The target is a protein-tyrosine-phosphatase from an unclassified Glaciimonas.

Target sequence: MINTILVLCLGNICRSPMAEGLFKQALPEKKIFSAGITAMVGHPADPFTIEILQQRGIDISEHRGQGLVSWMVSQADLIMTMDIAQKQYVEQKYPSAKGKVFRLGEYANSDIADPYRKDKAAFEQSYTLINAGVEEWVKRLHKIEQPVRPVKKAAHE

Starting binder sequence: QSLSEEEFLEDLRDMIEEHRETLEVIKERYRKQREKYGSNITEAQREEIEENFEISLRLFLDEVEFRLEQLLEAFASQ

Here is the predicted structure of the unmutated complex.
């Protein structure tokens, strides 16, 4: 069972709080939290991120940026990153995390650009990519987490 | 823009090596989780560790399957 999902970006104010909110809405039984590789510690989420999620019934007004630390990596069953550079960074700094670190856009082969200090259209584009990634991961997790019994049978027969 | 047979086989080999490394990390995490409790592990703890390992393997295989499909499509589409 994937019980804990950690979502990463650089600042933890634009992209990862957005993804966190969407994951919490889709997977209310799971522990979802986010952090930043170069976090803006103590800052609220970007006003555009708050606005875009509010329009979709998701309130992240209490979010405060926090830095990535080793216990978060150890606790997470799945770690989401916004781009390949962040994935590589986490795998290099925390080698034991290899195999549970993926891009949010992994299965669309897409990196999600940082909208920080750009206009709302850039944040809406990030939302579109982030939401698509969240929806894809929710589907894959449901497939992967289906009750599995140790019966030697080819399920694809 | 074409992927020659040599390029395809080289890319496949590189993919296998990368995934082999990942599999070793998954196996090492499992071994360390078992060792954390030693002989005092409860049945519930063992079941959780075994389930987590199985889920990790399913996540791994799902990605391998996807990457193989992408590579085959690139080769076949030339």
């Amino acid at each position: 069972m994937i019980n804990t999902i950690l979502v990463l970006c650089l600042g933890n104010i634009c992209r990862s709080p957005m993804a966190e909110g969407l994951f919490k809405q889709a997977l209310p039984e799971k522990k979802i939290f986010s952090a930043g590789i170069t976090a803006m510690v103590g800052h609220p989420a970007d006003p555009f991120t708050i606005e875009i999620l509010q329009q979709r019934g998701i309130d992240i007004s209490e979010h405060r940026g926090q830095g990535l630390v080793s216990w978060m990596v150890s606790q997470a069953d799945l770690i989401m990153t916004m781009d390949i550079a962040q994935k590589q960074y986490v795998e290099q700094k925390y080698p034991s995390a290899k195999g549970k670190v993926f891009r949010l856009g992994e299965y669309a082969n897409s990196d999600i650009a940082d909208p920080y200090r750009k206009d709302k259209a850039a944040f809406e584009q990030s939302y579109t990519l982030i939401n698509a990634g969240v929806e894809e991961w929710v589907k894959r997790l449901h497939k992967i987490e289906q009750p599995v019994r140790p019966v030697k049978k080819a399920a694809h027969e | 823009q074409s992927l020659s047979e040599e390029e395809f086989l080289e890319d496949l080999r590189d993919m296998i090596e990368e995934h082999r490394e990942t599999l070793e990390v998954i196996k090492e995490r499992y071994r360390k989780q078992r060792e954390k409790y030693g002989s005092n592990i409860t049945e519930a703890q063992r079941e959780e560790i075994e389930e987590n390992f199985e889920i990790s393997l399913r996540l791994f295989l799902d990605e391998v399957e996807f990457r193989l499909e992408q590579l085959l499509e690139a080769f076949a589409s030339q």

All structures and binding outcomes described here are computed, not measured.

Design 1 makes the mutation E63R in the second helix of the starting binder, our initial reference. Predicted affinity is lower. E63 lies against target F102, close to the like charge of target E106. R63 keeps the F102 contact and forms a salt bridge with E106, but binder R67 loses its own bridge to that glutamate. The new arginine seems to compete for a partner that is already taken, and the mutation is dropped.

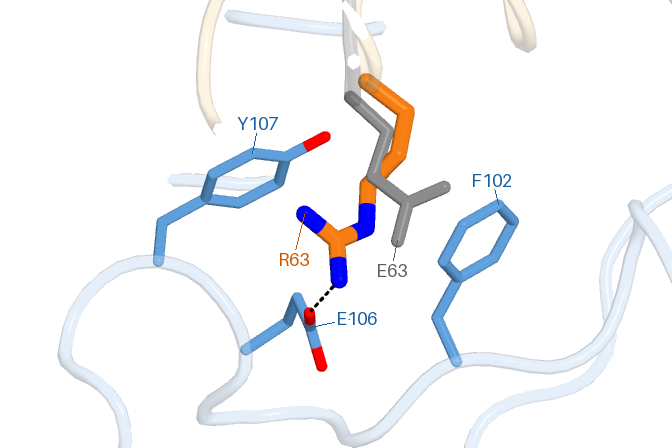
E63R beside target F102, E106 and Y107, with the old side chain in gray, the new one in orange and target residues in blue. The close-ups each come from a single predicted structure, whose polar contacts are dashed; only those that persist from model to model count as bonds in the text.

Design 2 introduces L59V in helix 2 and is predicted to impair binding. Valine still touches target F102 and I144, as leucine does, but binder I55, a turn away, loses contact with target I144 and E145. The shorter, branched side chain probably fills this hydrophobic patch less well. L59 stays.

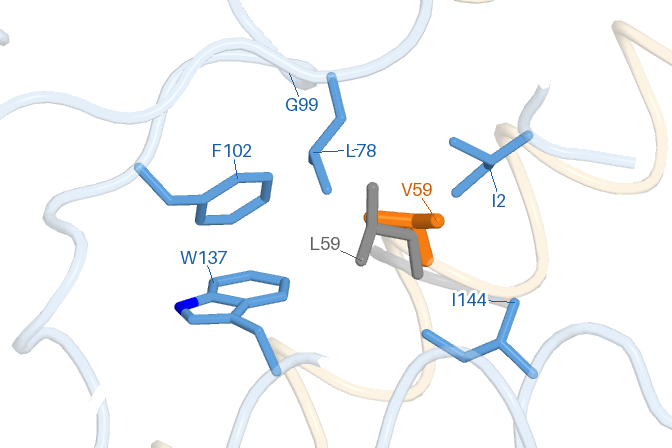
L59V among target I2, L78, G99, F102, W137 and I144.

Design 3 combines T22I in helix 1 with E54Q, F66I and R67F in helix 2. Its predicted affinity is lower than the reference's. T22 rests on target K98, whereas I22 only grazes K98 and G99, and Q54 gives up a faint contact with target V148. I66 keeps contact with target Y107 and adds E106, while F67 loses the salt bridge to E106 and finds no other partner. Binder D62 also loses its bridge to target K143.

Contacts do appear elsewhere, from binder I26, N52 and E63 to target G99, M1 and K87 respectively. The lost charge pairs may outweigh them, but no single mutation can be blamed, and none is kept.

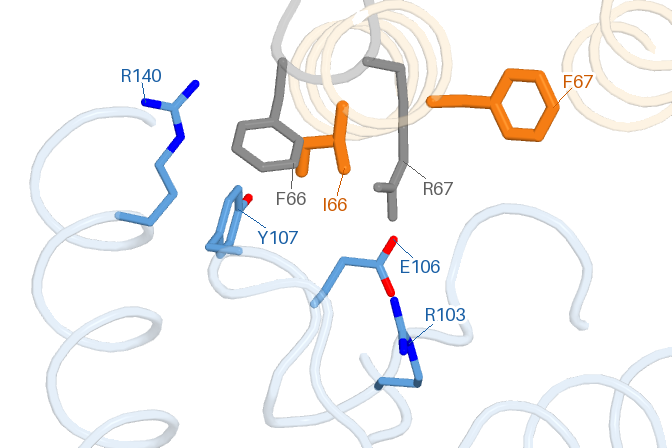
F66I and R67F with target R103, E106, Y107 and R140.

Design 4 carries F60Y in helix 2, which is predicted to improve binding. F60 has no consistent contact with the target, while Y60 lightly touches target G99 and F102. Helix 1 gains contacts on the same loop: binder I26 meets target G99, and binder R29 lies against target K100 despite their like charges. Meanwhile binder D62 loses its bridges to target R140 and K143, and binder I55 leaves target E145. The added hydroxyl may favor a closer seating against the loop that more than repays these losses. This design becomes the reference.

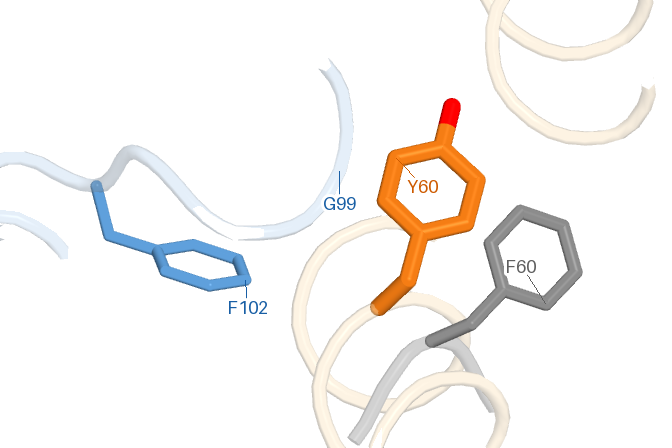
F60Y next to target G99 and F102.

Design 5 adds I26M and E63V, and predicted affinity is higher. M26 sits on target G99 just as I26 does. V63 keeps the contacts with target F102 and E106 and removes the negative charge beside E106, though a backbone hydrogen bond to target Y107 goes. Binder L59 now reaches target L78 and W137, and binder Y60 settles onto target G99, while binder I55 parts from target I144. Relief of charge repulsion is a plausible cause, but neither mutation is tested alone. Both enter the reference.

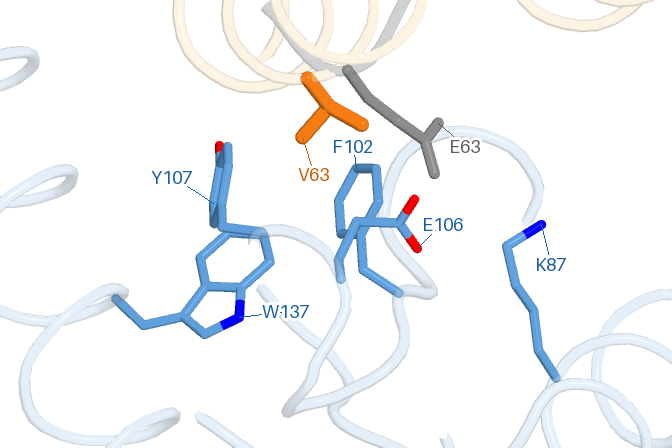
E63V surrounded by target K87, F102, E106, Y107 and W137.

Design 6, with E18K in helix 1, leaves predicted affinity about the same. Neither side chain holds on to the target in these models, which may be why reversing the charge matters little. Binder N52 gains a hydrogen bond to target D77 and binder I55 regains target E145, without evident benefit. The reference stands.

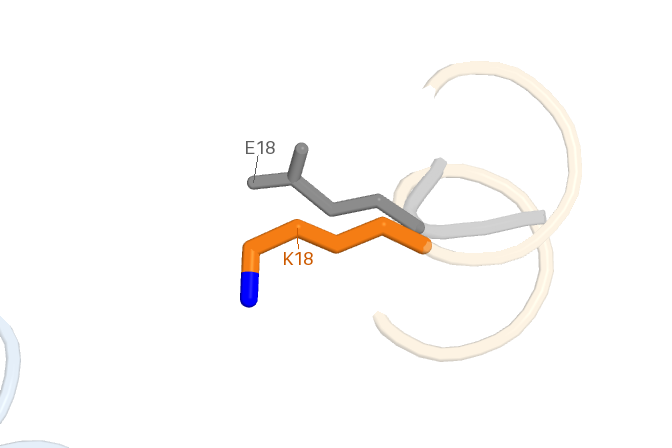
E18K, with no target residue near enough to be drawn.

Design 7 makes F8Y in helix 1, and predicted binding is essentially unchanged. Neither ring engages the target, so the extra hydroxyl appears to have nothing to contribute at the interface. F8 is retained.

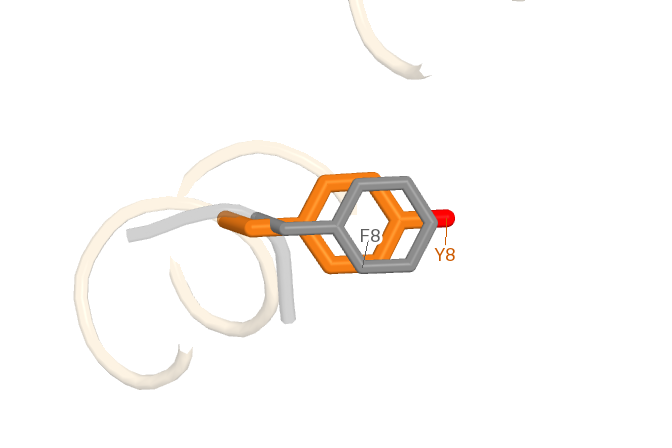
F8Y on the binder, with no target residue in drawing range.

Design 8 brings together V25D, E51K, Y60Q and F66M. Predicted affinity is far lower. In helix 1, V25 lies against target S96 and K98, while D25 forms a salt bridge with K98 but loses S96. Q60 still touches target F102 and trades packing against target G99 for a hydrogen bond to its backbone. K51 skims target M1 and M66 rests on target Y107, much like the residues they replace.

One reading is that the new polar bonds cannot repay the cost of stripping water from an aspartate and giving up an aromatic ring. The share of each mutation is unknown, and all are discarded.

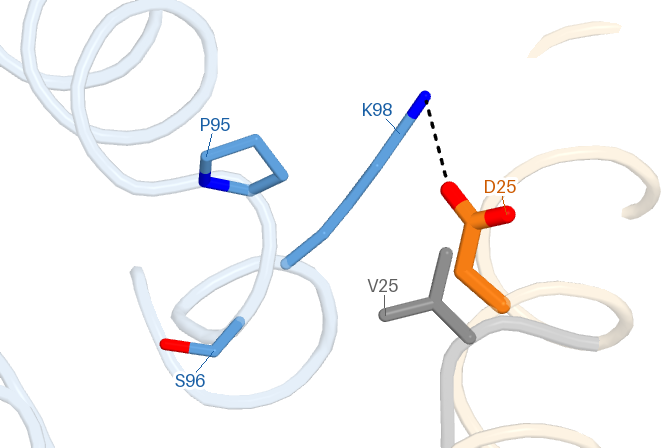
V25D facing target P95, S96 and K98.

Design 9 tries E51I in helix 2, with no appreciable change in predicted affinity. E51 only brushes target M1, and isoleucine makes no lasting contact, so the added hydrophobic surface seems to go unused. It is not adopted.

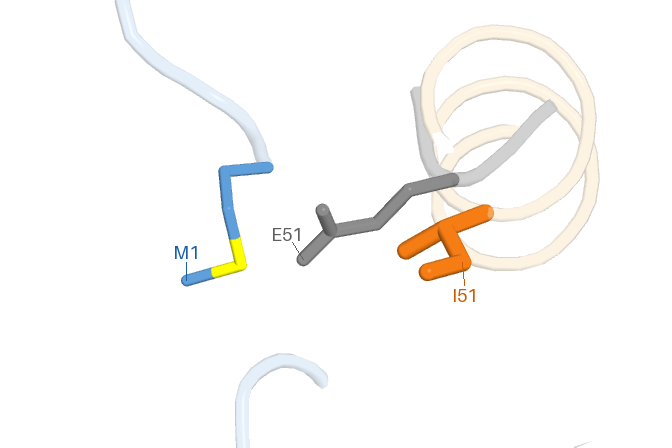
E51I near target M1.

Design 10 has E21A in helix 1 and is predicted to bind about as well as the reference. Alanine removes a salt bridge to target K98, which suggests that this pair contributes little, as is common for bridges exposed to water. E21 remains.

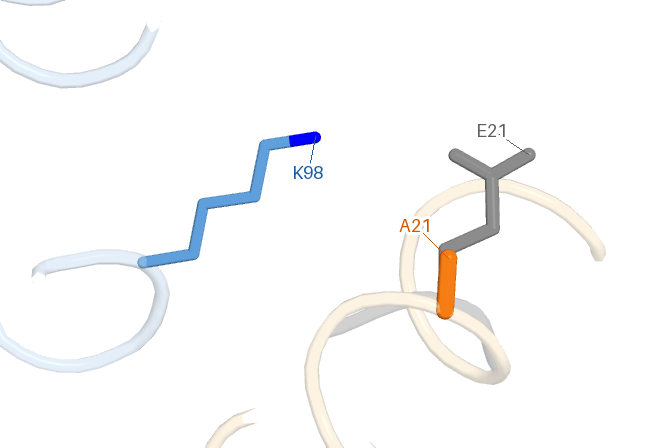
E21A alongside target K98.

Design 11 combines H19A, N40G, E51S and N52T, and the set is predicted to improve binding. S51 hydrogen-bonds to the backbone of target M1, a residue E51 scarcely reaches. T52 preserves the bond N52 makes to that backbone and also leans on target D77. Positions 19, in helix 1, and 40, in the connecting loop, stay clear of the target.

Binder E48 gains a hydrogen bond to target N3, and binder I55 recovers target I144. On the other hand, binder L59 loses target L78 and W137, binder Y60 eases off target G99, and binder E18 approaches the like charge of target E91. Small hydroxyl side chains may fit the target's N-terminus more closely, although an effect of the other mutations on the binder's fold cannot be excluded. All four pass into the reference.

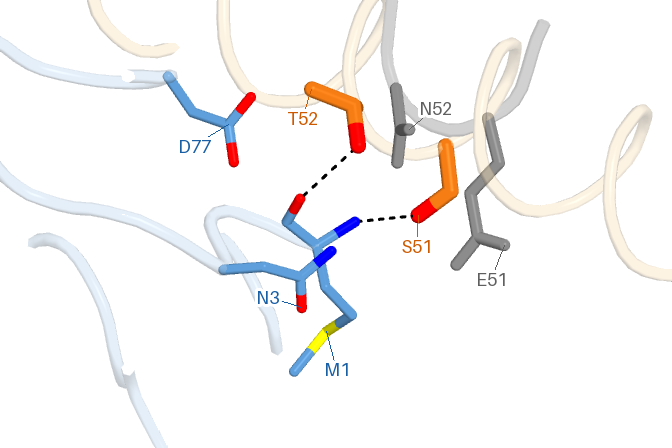
N52T and E51S with target M1, N3 and D77.

Design 12 pairs S39P in the loop with I55V in helix 2. Predicted affinity holds level. Position 39 is off the interface with either residue. V55 loses target M1 but keeps target I2, I144 and E145, and binder S51 gains a backbone-to-backbone hydrogen bond with M1, perhaps in compensation. Neither mutation is carried forward.

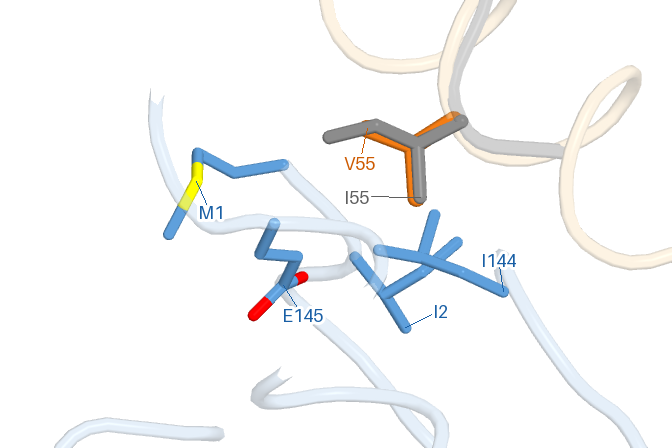
I55V among target M1, I2, I144 and E145.

Design 13 places Q33K in helix 1 and has little effect on predicted binding. Q33 has no target partner, and the lysine reaches only the edge of target D77. The charges are complementary, but no salt bridge forms. The reference is unchanged.

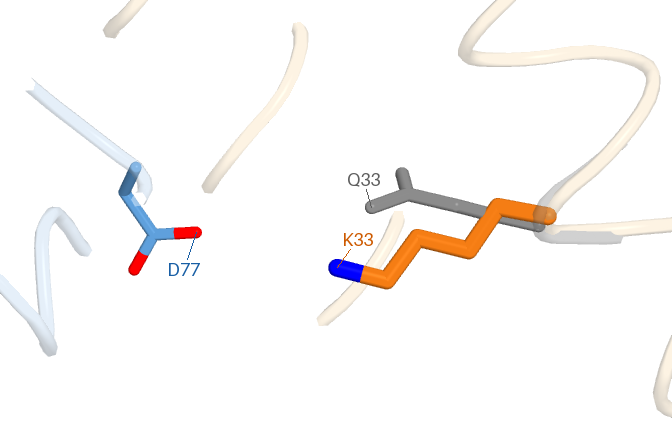
Q33K near target D77.

Design 14 makes I55V alone, and predicted affinity matches the reference. As in design 12, the side chain lets go of target M1 while the backbone of binder S51 bonds to it. Valine appears large enough for the patch formed by target I2, I144 and E145, but offers no advantage, so I55 stays.

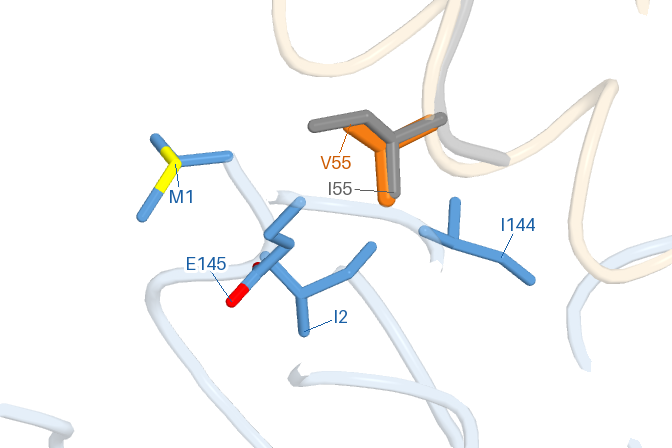
The I55V mutation with target M1, I2, I144 and E145.

Design 15 introduces R58L in helix 2, which is neutral for predicted binding. Both side chains lie against target I144, and binder V63 picks up target W137. Arginine probably serves here through the nonpolar part of its side chain, which leucine can replace. R58 is kept.

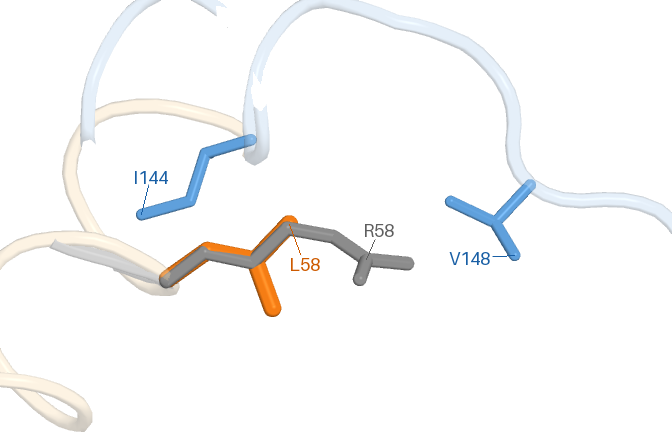
R58L beside target I144 and V148.

Design 16 applies E18K to the current reference, and predicted affinity hardly moves. Here E18 has a salt bridge to target K87 but also sits near the negative target E91, whereas K18 engages neither. Losing an attraction and a repulsion together may cancel out. The approach to E91 also vanishes in designs 12 to 15, so it looks marginal anyway. The mutation is set aside.

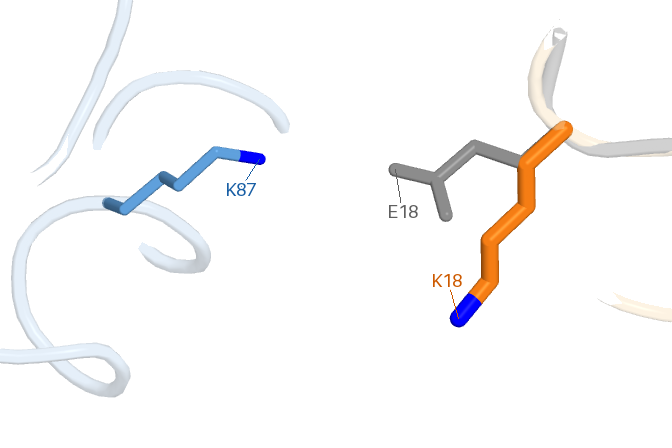
E18K with target K87.

Design 17 carries E6A, early in helix 1, and predicted affinity is similar to the reference's. Neither residue meets the target. Farther off, binder L59 exchanges target I2 for L78 and W137, and binder D62 touches target I144, shifts with no obvious link to position 6. E6 is retained.

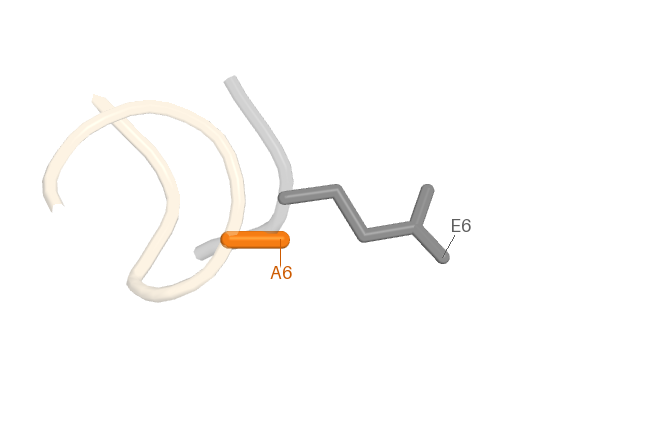
E6A, with no target residue close enough to show.

Design 18 makes D11R in helix 1 and is predicted neither to improve nor to impair binding. Both side chains stay out of contact with the target, and the interface is undisturbed by the charge reversal. The reference keeps D11.

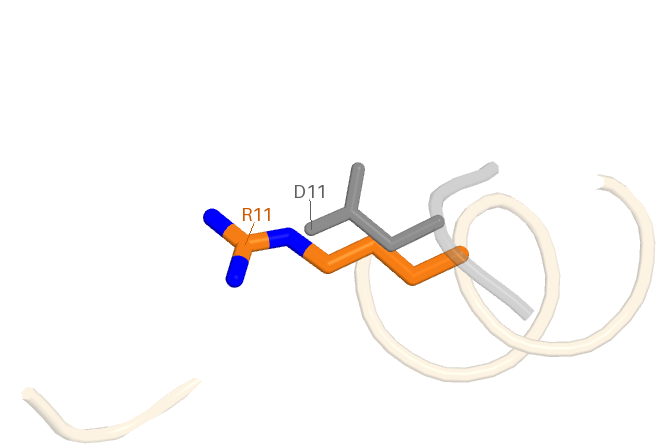
D11R on the binder, with no target residue near enough to include.

Design 19 joins A44G with I55V, both in helix 2. Predicted affinity is again about the same. Position 44 has no target partner before or after, and V55 repeats its pattern, losing target M1 as binder S51 gains the backbone bond to it. Neither mutation is taken up.

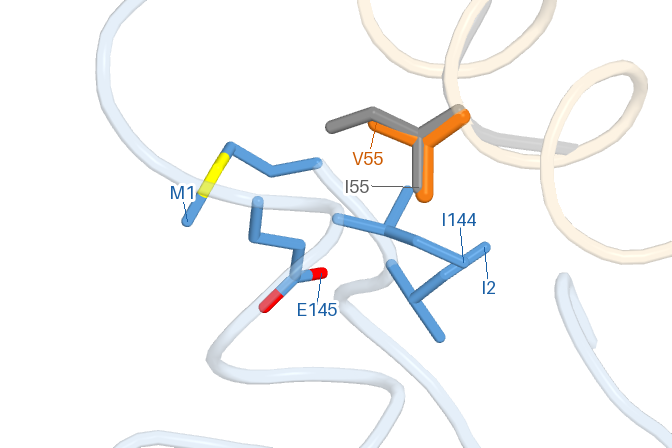
I55V set against target M1, I2, I144 and E145.

The best design overall is design 11, which carries H19A, I26M, N40G, E51S, N52T, F60Y and E63V. Its predicted affinity is far higher than that of the starting binder, and its interface is modelled with confidence.

Final binder sequence: QSLSEEEFLEDLRDMIEEARETLEVMKERYRKQREKYGSGITEAQREEIESTFEISLRLYLDVVEFRLEQLLEAFASQ

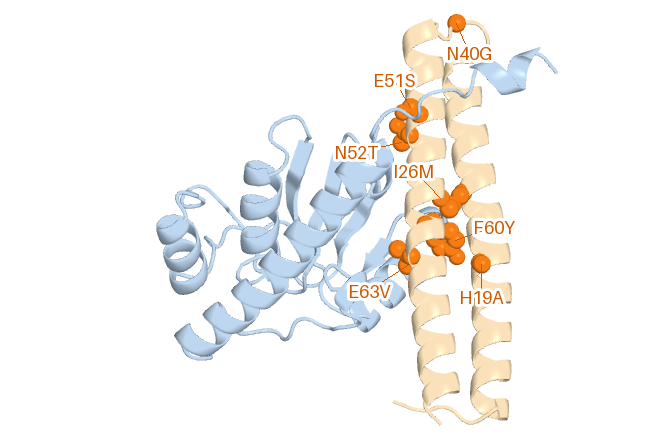
The whole final complex, with the target in pale blue, the binder in pale orange and side chains that differ from the start as orange spheres.

Against this target, the predictions favor a largely nonpolar face on helix 2. Binder I55 and L59 cover the patch around target I2 and I144, while binder Y60, V63 and F66 cover target F102 and Y107. Position 59 prefers leucine to valine and position 60 prefers tyrosine to phenylalanine, each shown by a single mutation. Position 55 accepts valine, and position 58 accepts leucine. A small neutral residue appears to suit position 63, though that evidence is shared with M26, and it leaves target E106 free to pair with binder R67.

Around this face, the favored design meets the target's N-terminus with polar side chains: E48 and the small hydroxyl residues S51 and T52. On helix 1, T22, V25 and M26 fit against the target stretch from S96 to G99, and binder R29 hydrogen-bonds to its backbone. The mutations tried at binder positions 6, 8, 11, 18, 21 and 33 make little predicted difference.

The predictions argue against arginine at 63 and against shortening L59. Less certainly, since the mutations come in groups, they also disfavor polar replacements for V25 and Y60 and the loss of R67. A new salt bridge is not enough to raise predicted affinity here when it displaces an existing one or comes at the expense of nonpolar packing.